A glutamate on a β-strand, flanked by aromatic and aliphatic side chains and by loops rich in acidic residues, marked the site on the target, a BrnT family toxin from Alphaproteobacteria. The binder was a nanobody, numbered here sequentially along its chain.

Target sequence: MKIAFDPAKDASNIAKHGLSLGGFHGFDTDVVAIVDDRFDYGETRFQARGRINGIGYCVIYVETDEGVRVISVRRAHDKEMRRYE

Starting nanobody: QVQLQESGGGLVQAGGSLRLSCTYSGQRVIILRMGWFRQAPGKERETVATIMMHIRVTQYADAVKGRFTISRDNAKDTVYLEMNSLKPEDTAVYYCASRTLGSPPGEYDNWGQGTQVTVSS

All structures and outcomes described were predicted by a model, and real binding may differ. Each step mutated the template, meaning the best nanobody up to that point.

The first step, I55W, replaced a CDR2 isoleucine that lay against target residues I3, F24 and G26 and made a backbone hydrogen bond with F27. The variant was expected to bind more weakly than the template. Tryptophan also reached the target's M1, Y61, V68 and V70, but the bond to F27 disappeared, suggesting that the bulky ring gained surface at the cost of backbone alignment.

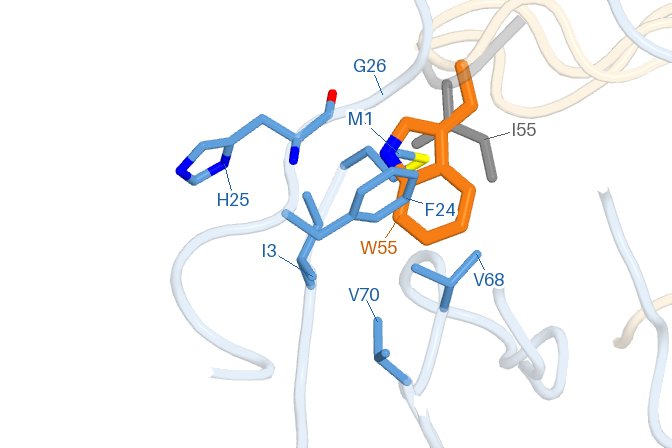
I55W near target M1, I3, F24 and G26, with the old side chain in gray, the new in orange and target residues in blue. In every panel, a dashed line is a polar contact in that particular model; some don't hold up in repeat predictions, and the text doesn't count them.

R56Y changed a CDR2 arginine that ran along the target's D28, T29 and D30, formed a salt bridge with D30, and hydrogen-bonded to the backbones of D28 and V31. The mutation was predicted to weaken binding greatly. No reliable pose emerged, plausibly because a rigid, neutral ring could not replace a flexible cation on this acidic loop.

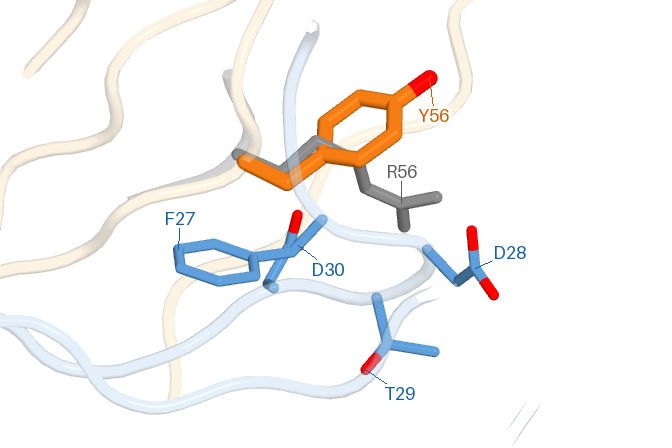
R56Y beside target D28, T29 and D30.

S103D altered a CDR3 serine that only grazed the target's D65. Modelled affinity seemed about the same as the template's. Aspartate remained equally peripheral, probably too distant for its charge to matter.

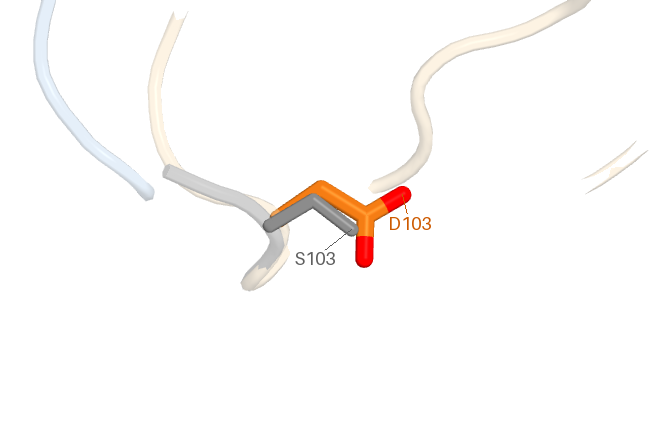
S103D, with no target residue near enough to draw.

I55T+V57L+Q59W changed three CDR2 residues: I55 at the target's I3, F24 and G26, V57 against its F27 and A33, and Q59 against its A33 and F46. In the template, the combination appeared highly unfavorable to predicted binding. The variant could not be placed with confidence. Added polarity or crowding on a nonpolar surface might have been responsible, but no mutation could be singled out.

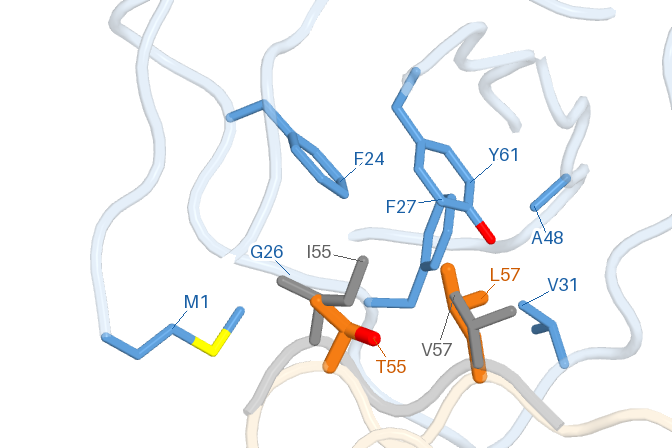
I55T and V57L, overlaid on the template's pose, near target F24, F27 and Y61.

L101E replaced a CDR3 leucine resting on the target's E66. It was likely an improvement in computed binding. Glutamate still lay against E66, while the nanobody's I55 lost contact with target I3. These contacts did not explain the gain, especially as like charges ordinarily repel. L101E entered the template.

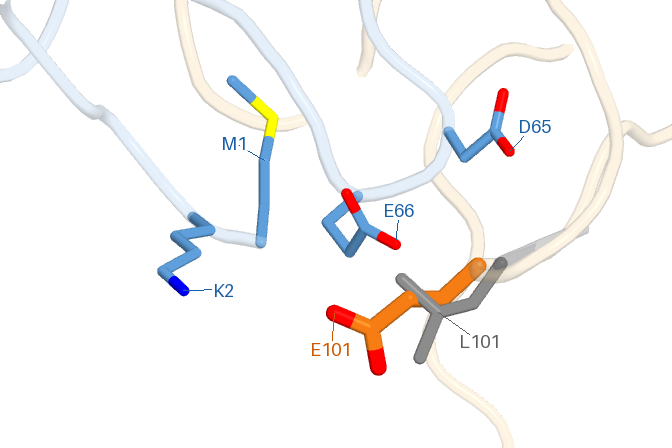
L101E near target M1, K2, D65 and E66.

L32V+I51V+T58N spanned CDR1 and CDR2. L32 had touched the target's M1, E66 and G67, and I51 had brushed its D30. T58 had paired its backbone with target V31 and A33, adding a side-chain hydrogen bond to the V31 backbone. Weaker binding than the template's was expected for this variant. The valine at 32 retained only M1, that at 51 had no lasting contact, and N58 kept only the backbone pairing. Any of these losses might have contributed.

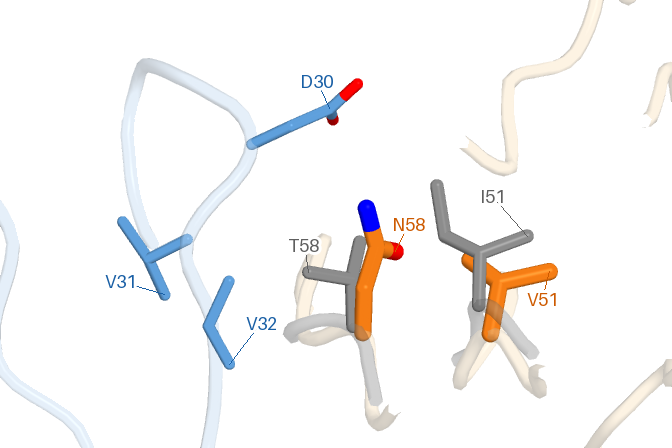
T58N and I51V beside target D30, V31 and V32.

T58P changed only that threonine, the partner of target V31 and A33. The mutation sharply weakened predicted binding, and no trustworthy complex was obtained. Proline lacks an amide hydrogen and constrains the chain, so it probably disrupted the strand-like pairing.

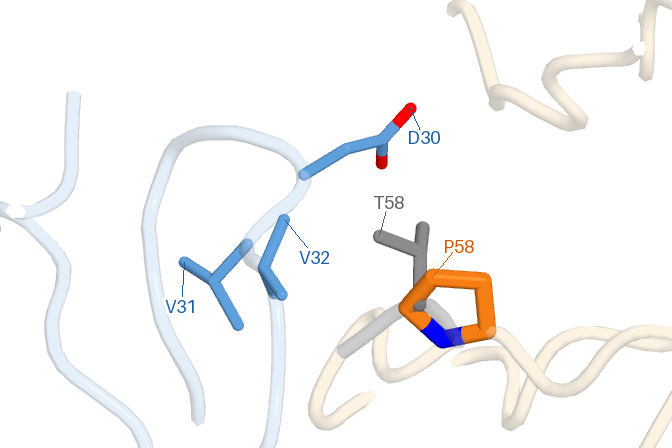
T58P beside target D30, V31 and V32.

S103T returned to the serine at the fringe of the target's D65. The variant's computed affinity was apparently higher than the template's. Threonine made the same glancing contact, leaving the gain unexplained, although β-branching might have steadied CDR3. S103T joined L101E in the template.

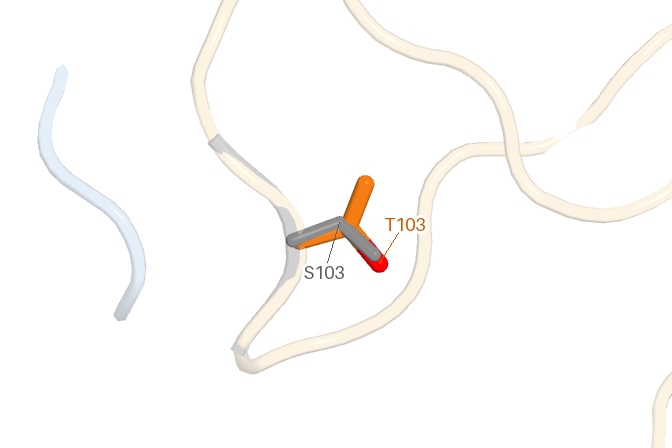
S103T, with no target residue within drawing range.

I55V shortened the isoleucine, which now touched target M1, F24 and G26 and still bonded to F27. Placed in the template, it seemed strongly unfavorable to modelled binding. Valine kept the backbone bond and exchanged target M1 for I3. A poorer fit after losing one carbon was possible, but the contacts hardly accounted for so large an effect.

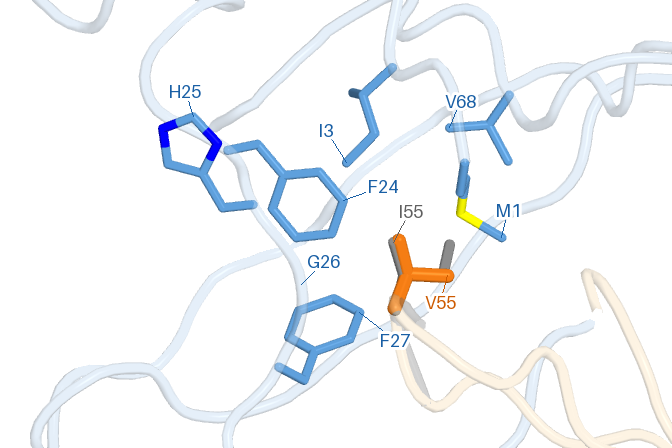
I55V among target M1, I3, F24, G26 and F27.

R33K+M34V+H54Y involved R33 of CDR1, salt-bridged to the target's strand glutamate, E63; its neighbor M34, without a stable target contact; and H54 of CDR2, which touched target M1 and hydrogen-bonded to the H25 backbone. The set was likely a wash for predicted binding and was not kept. K33 preserved the salt bridge and also lay against E63, Y54 kept M1 but lost the hydrogen bond, and the nanobody's I55 reached target Y61. Gains and losses may have cancelled.

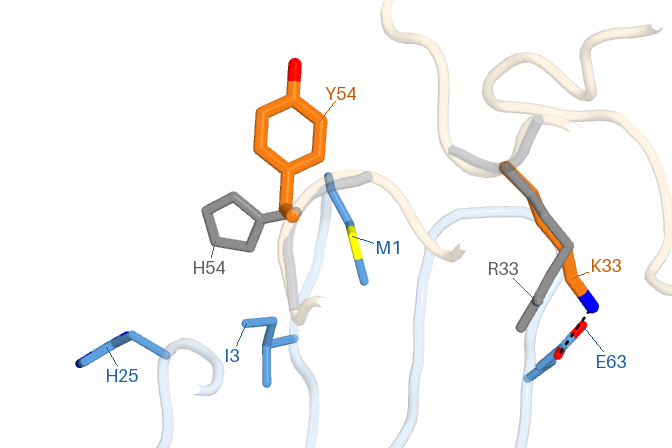
H54Y and R33K with target M1, H25 and E63.

T58S removed a methyl group from the threonine paired with target V31 and A33. Binding was expected to be weaker than the template's. The backbone pairing survived, but the side-chain bond to V31 vanished even though serine has a hydroxyl. Threonine's methyl probably helped hold that hydroxyl in a bonding orientation.

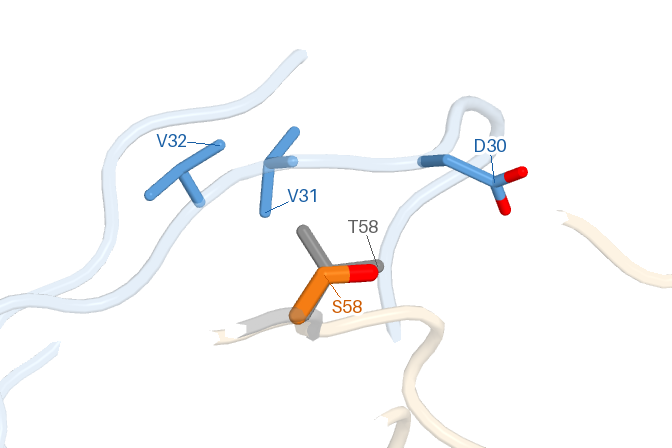
T58S beside target D30, V31 and V32.

M52S truncated a CDR2 methionine lying across the target's M1, E63 and V68. It weakened binding in the prediction. Serine made no persistent contact, and the nanobody's L32 and H54 also lost target M1, while its I30 and H54 met target K2. The long nonpolar chain had presumably both filled space and helped position the target's N-terminus.

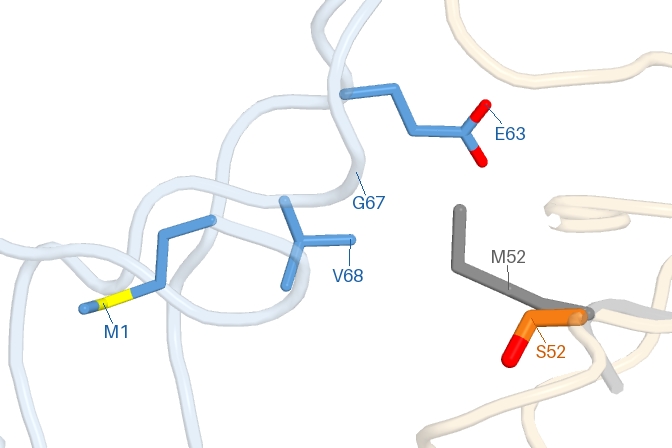
M52S near target M1, E63 and V68.

R33K+M53L+H54Y again changed the arginine at target E63 and the histidine at target M1 and H25, now together with M53, a CDR2 residue lacking a steady contact. Predicted affinity seemed higher than the template's, and all three mutations were carried forward. K33 and Y54 made the same contacts as in R33K+M34V+H54Y, and L53 stayed off the interface. Either M53L helped indirectly or M34V had masked a benefit of the shared pair; the contacts could not settle which.

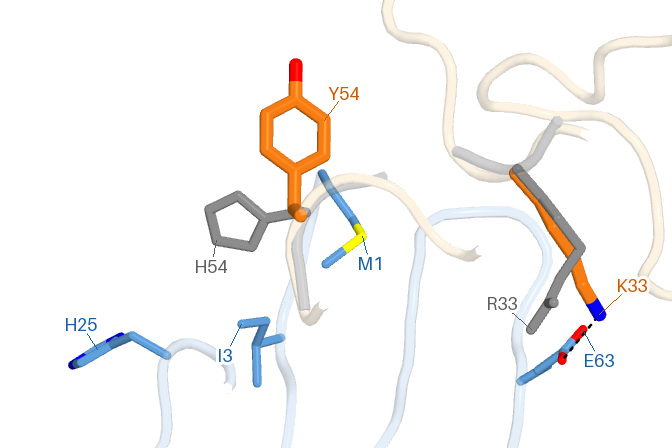
H54Y and R33K near target M1, I3, H25 and E63.

T103R replaced the threonine that skimmed the target's D65. In the template it appeared inconsequential for computed binding and was not adopted. Arginine scarcely touched D65 either, so charge of either sign seemed to offer little here.

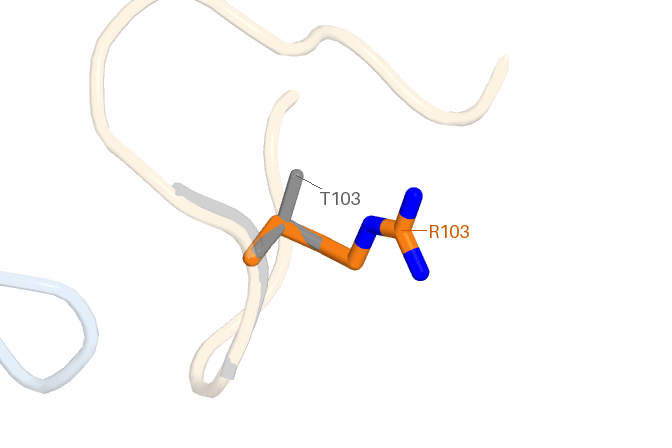
T103R, with no target residue close enough to show.

R56Y was tried in the updated template, where arginine still spanned target D28 to V31. It was likely a major setback for predicted binding. Tyrosine kept contact with D30 and the backbone bond to V31, but lost the salt bridge and its hold on D28 and T29. Arginine's charge and reach thus appeared well matched to this loop.

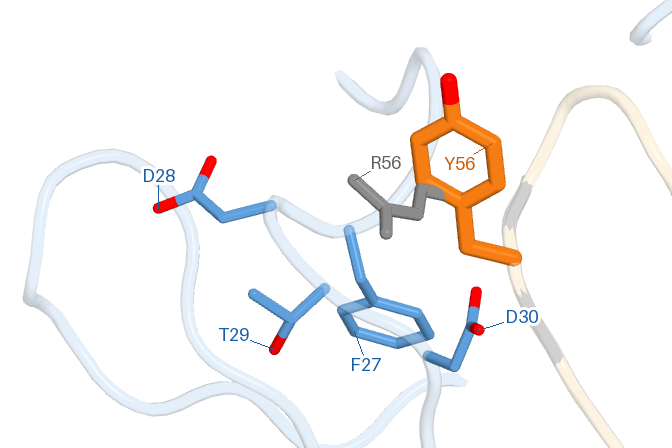
R56Y against target F27, D28, T29 and D30.

Y54S+T58Y+G102L changed the tyrosine on target M1, the threonine paired with target V31 and A33, and a CDR3 glycine whose backbone bonded to target D65. Far weaker binding than the template's was expected. S54 still touched M1, and Y58 spread over target D30 to V32, trading the side-chain bond to V31 for one to D30. However, L102 lost D65, and the nanobody's I55 lost its bond to target F27. The broken hydrogen bonds may have outweighed the new packing, though the mutations' shares were unresolved.

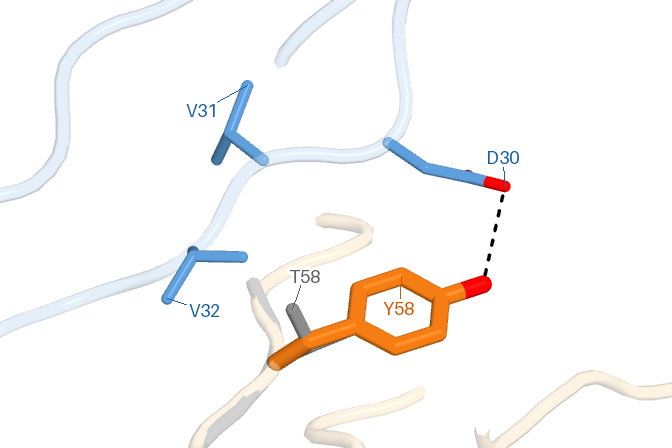
T58Y beside target D30, V31 and V32.

E101L restored the original residue at the position resting on target E66. It had essentially no effect on predicted binding, and E101 stayed. Leucine touched E66 as well, so glutamate's earlier advantage may have depended on the surrounding sequence.

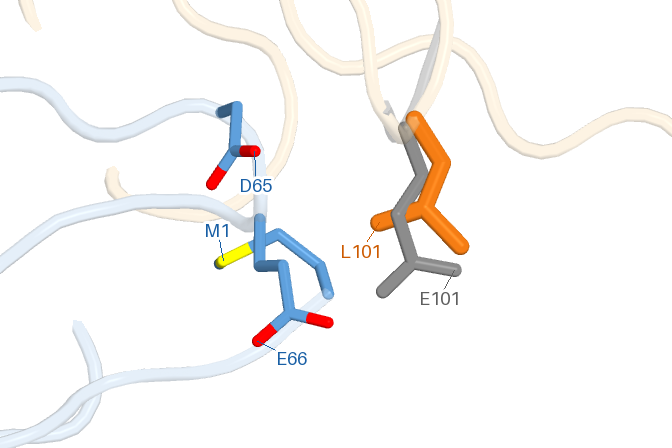
E101L near target M1, D65 and E66.

M52Q+T58I+T103R altered the methionine on target E63 and V68, the threonine bonded to target V31 and A33, and the threonine bordering target D65. Modelled affinity seemed lower than the template's. Q52 made only faint contacts, I58 touched target D30 but had no hydroxyl for V31, and R103 remained peripheral. The nanobody's I30, L32 and Y54 all lost target M1. Since T103R alone had been neutral, the CDR2 mutations were the likelier causes.

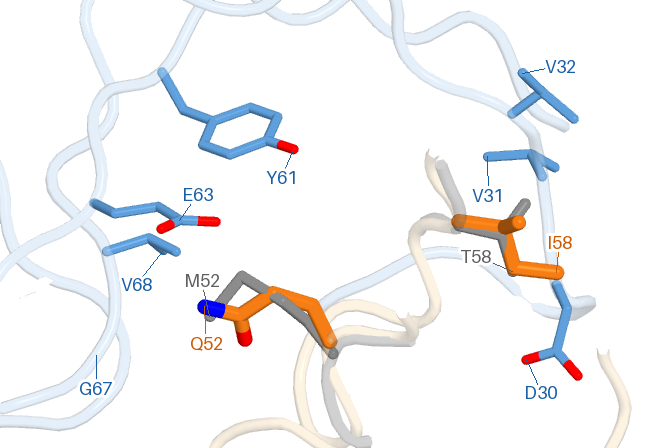
T58I and M52Q with target D30, V31, E63 and V68.

I55L+R56K+R99Y changed I55, then against target F24, G26 and Y61; R56, on the acidic loop; and R99 of CDR3, which formed a salt bridge with target E63 and bonded to the T64 backbone. Together they appeared very unfavorable to predicted binding. L55 shifted toward target M1, I3 and V68, K56 lost the D30 salt bridge despite its charge, and Y99 kept the T64 bond but lost E63. Altered packing and missing ion pairs probably contributed, in unknown proportions.

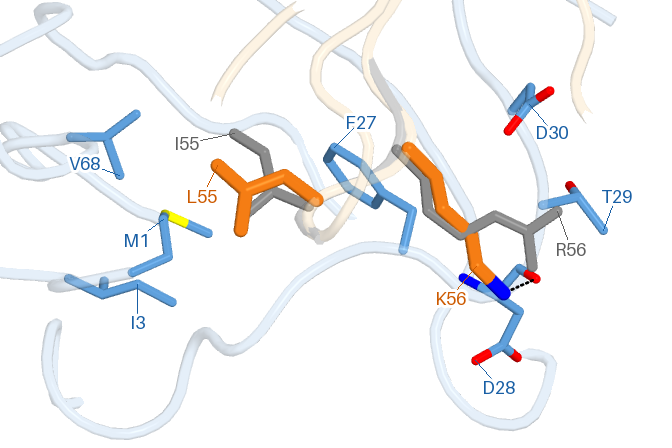
I55L and R56K near target M1, I3, D28 and D30.

The best design overall was R33K+M53L+H54Y+L101E+S103T, which was predicted to bind far better than the starting nanobody.

Final sequence: QVQLQESGGGLVQAGGSLRLSCTYSGQRVIILKMGWFRQAPGKERETVATIMLYIRVTQYADAVKGRFTISRDNAKDTVYLEMNSLKPEDTAVYYCASRTEGTPPGEYDNWGQGTQVTVSS

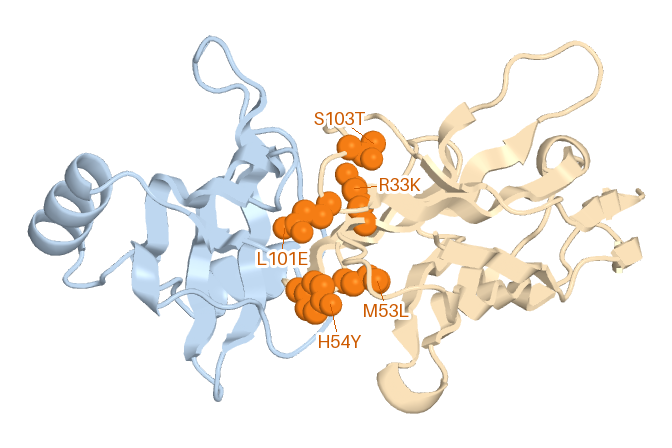
The final complex, with the target in pale blue, the nanobody in pale orange and the side chains changed from the start as orange spheres.

The predictions favored an interface carried by the nanobody's CDR2, its backbone paired with target F27, V31 and A33. Single mutations pointed to a long nonpolar methionine at 52, isoleucine rather than a larger or smaller residue at 55, arginine at 56 for the acidic loop, and threonine at 58 for a well-oriented hydroxyl. Around this core, the favored designs kept cations at 33 and 99 facing target E63, leucine at 32, valine at 57, glutamine at 59 and glycine at 102, although these positions were tested only in combinations.

The predicted gains came from the margins, often without an evident cause in the contacts. The predictions disfavored proline in the paired backbone, aromatic rings at 55 and 56, and even conservative trimming such as I55V or T58S. Extra contact surface did not appear to compensate for lost hydrogen bonds.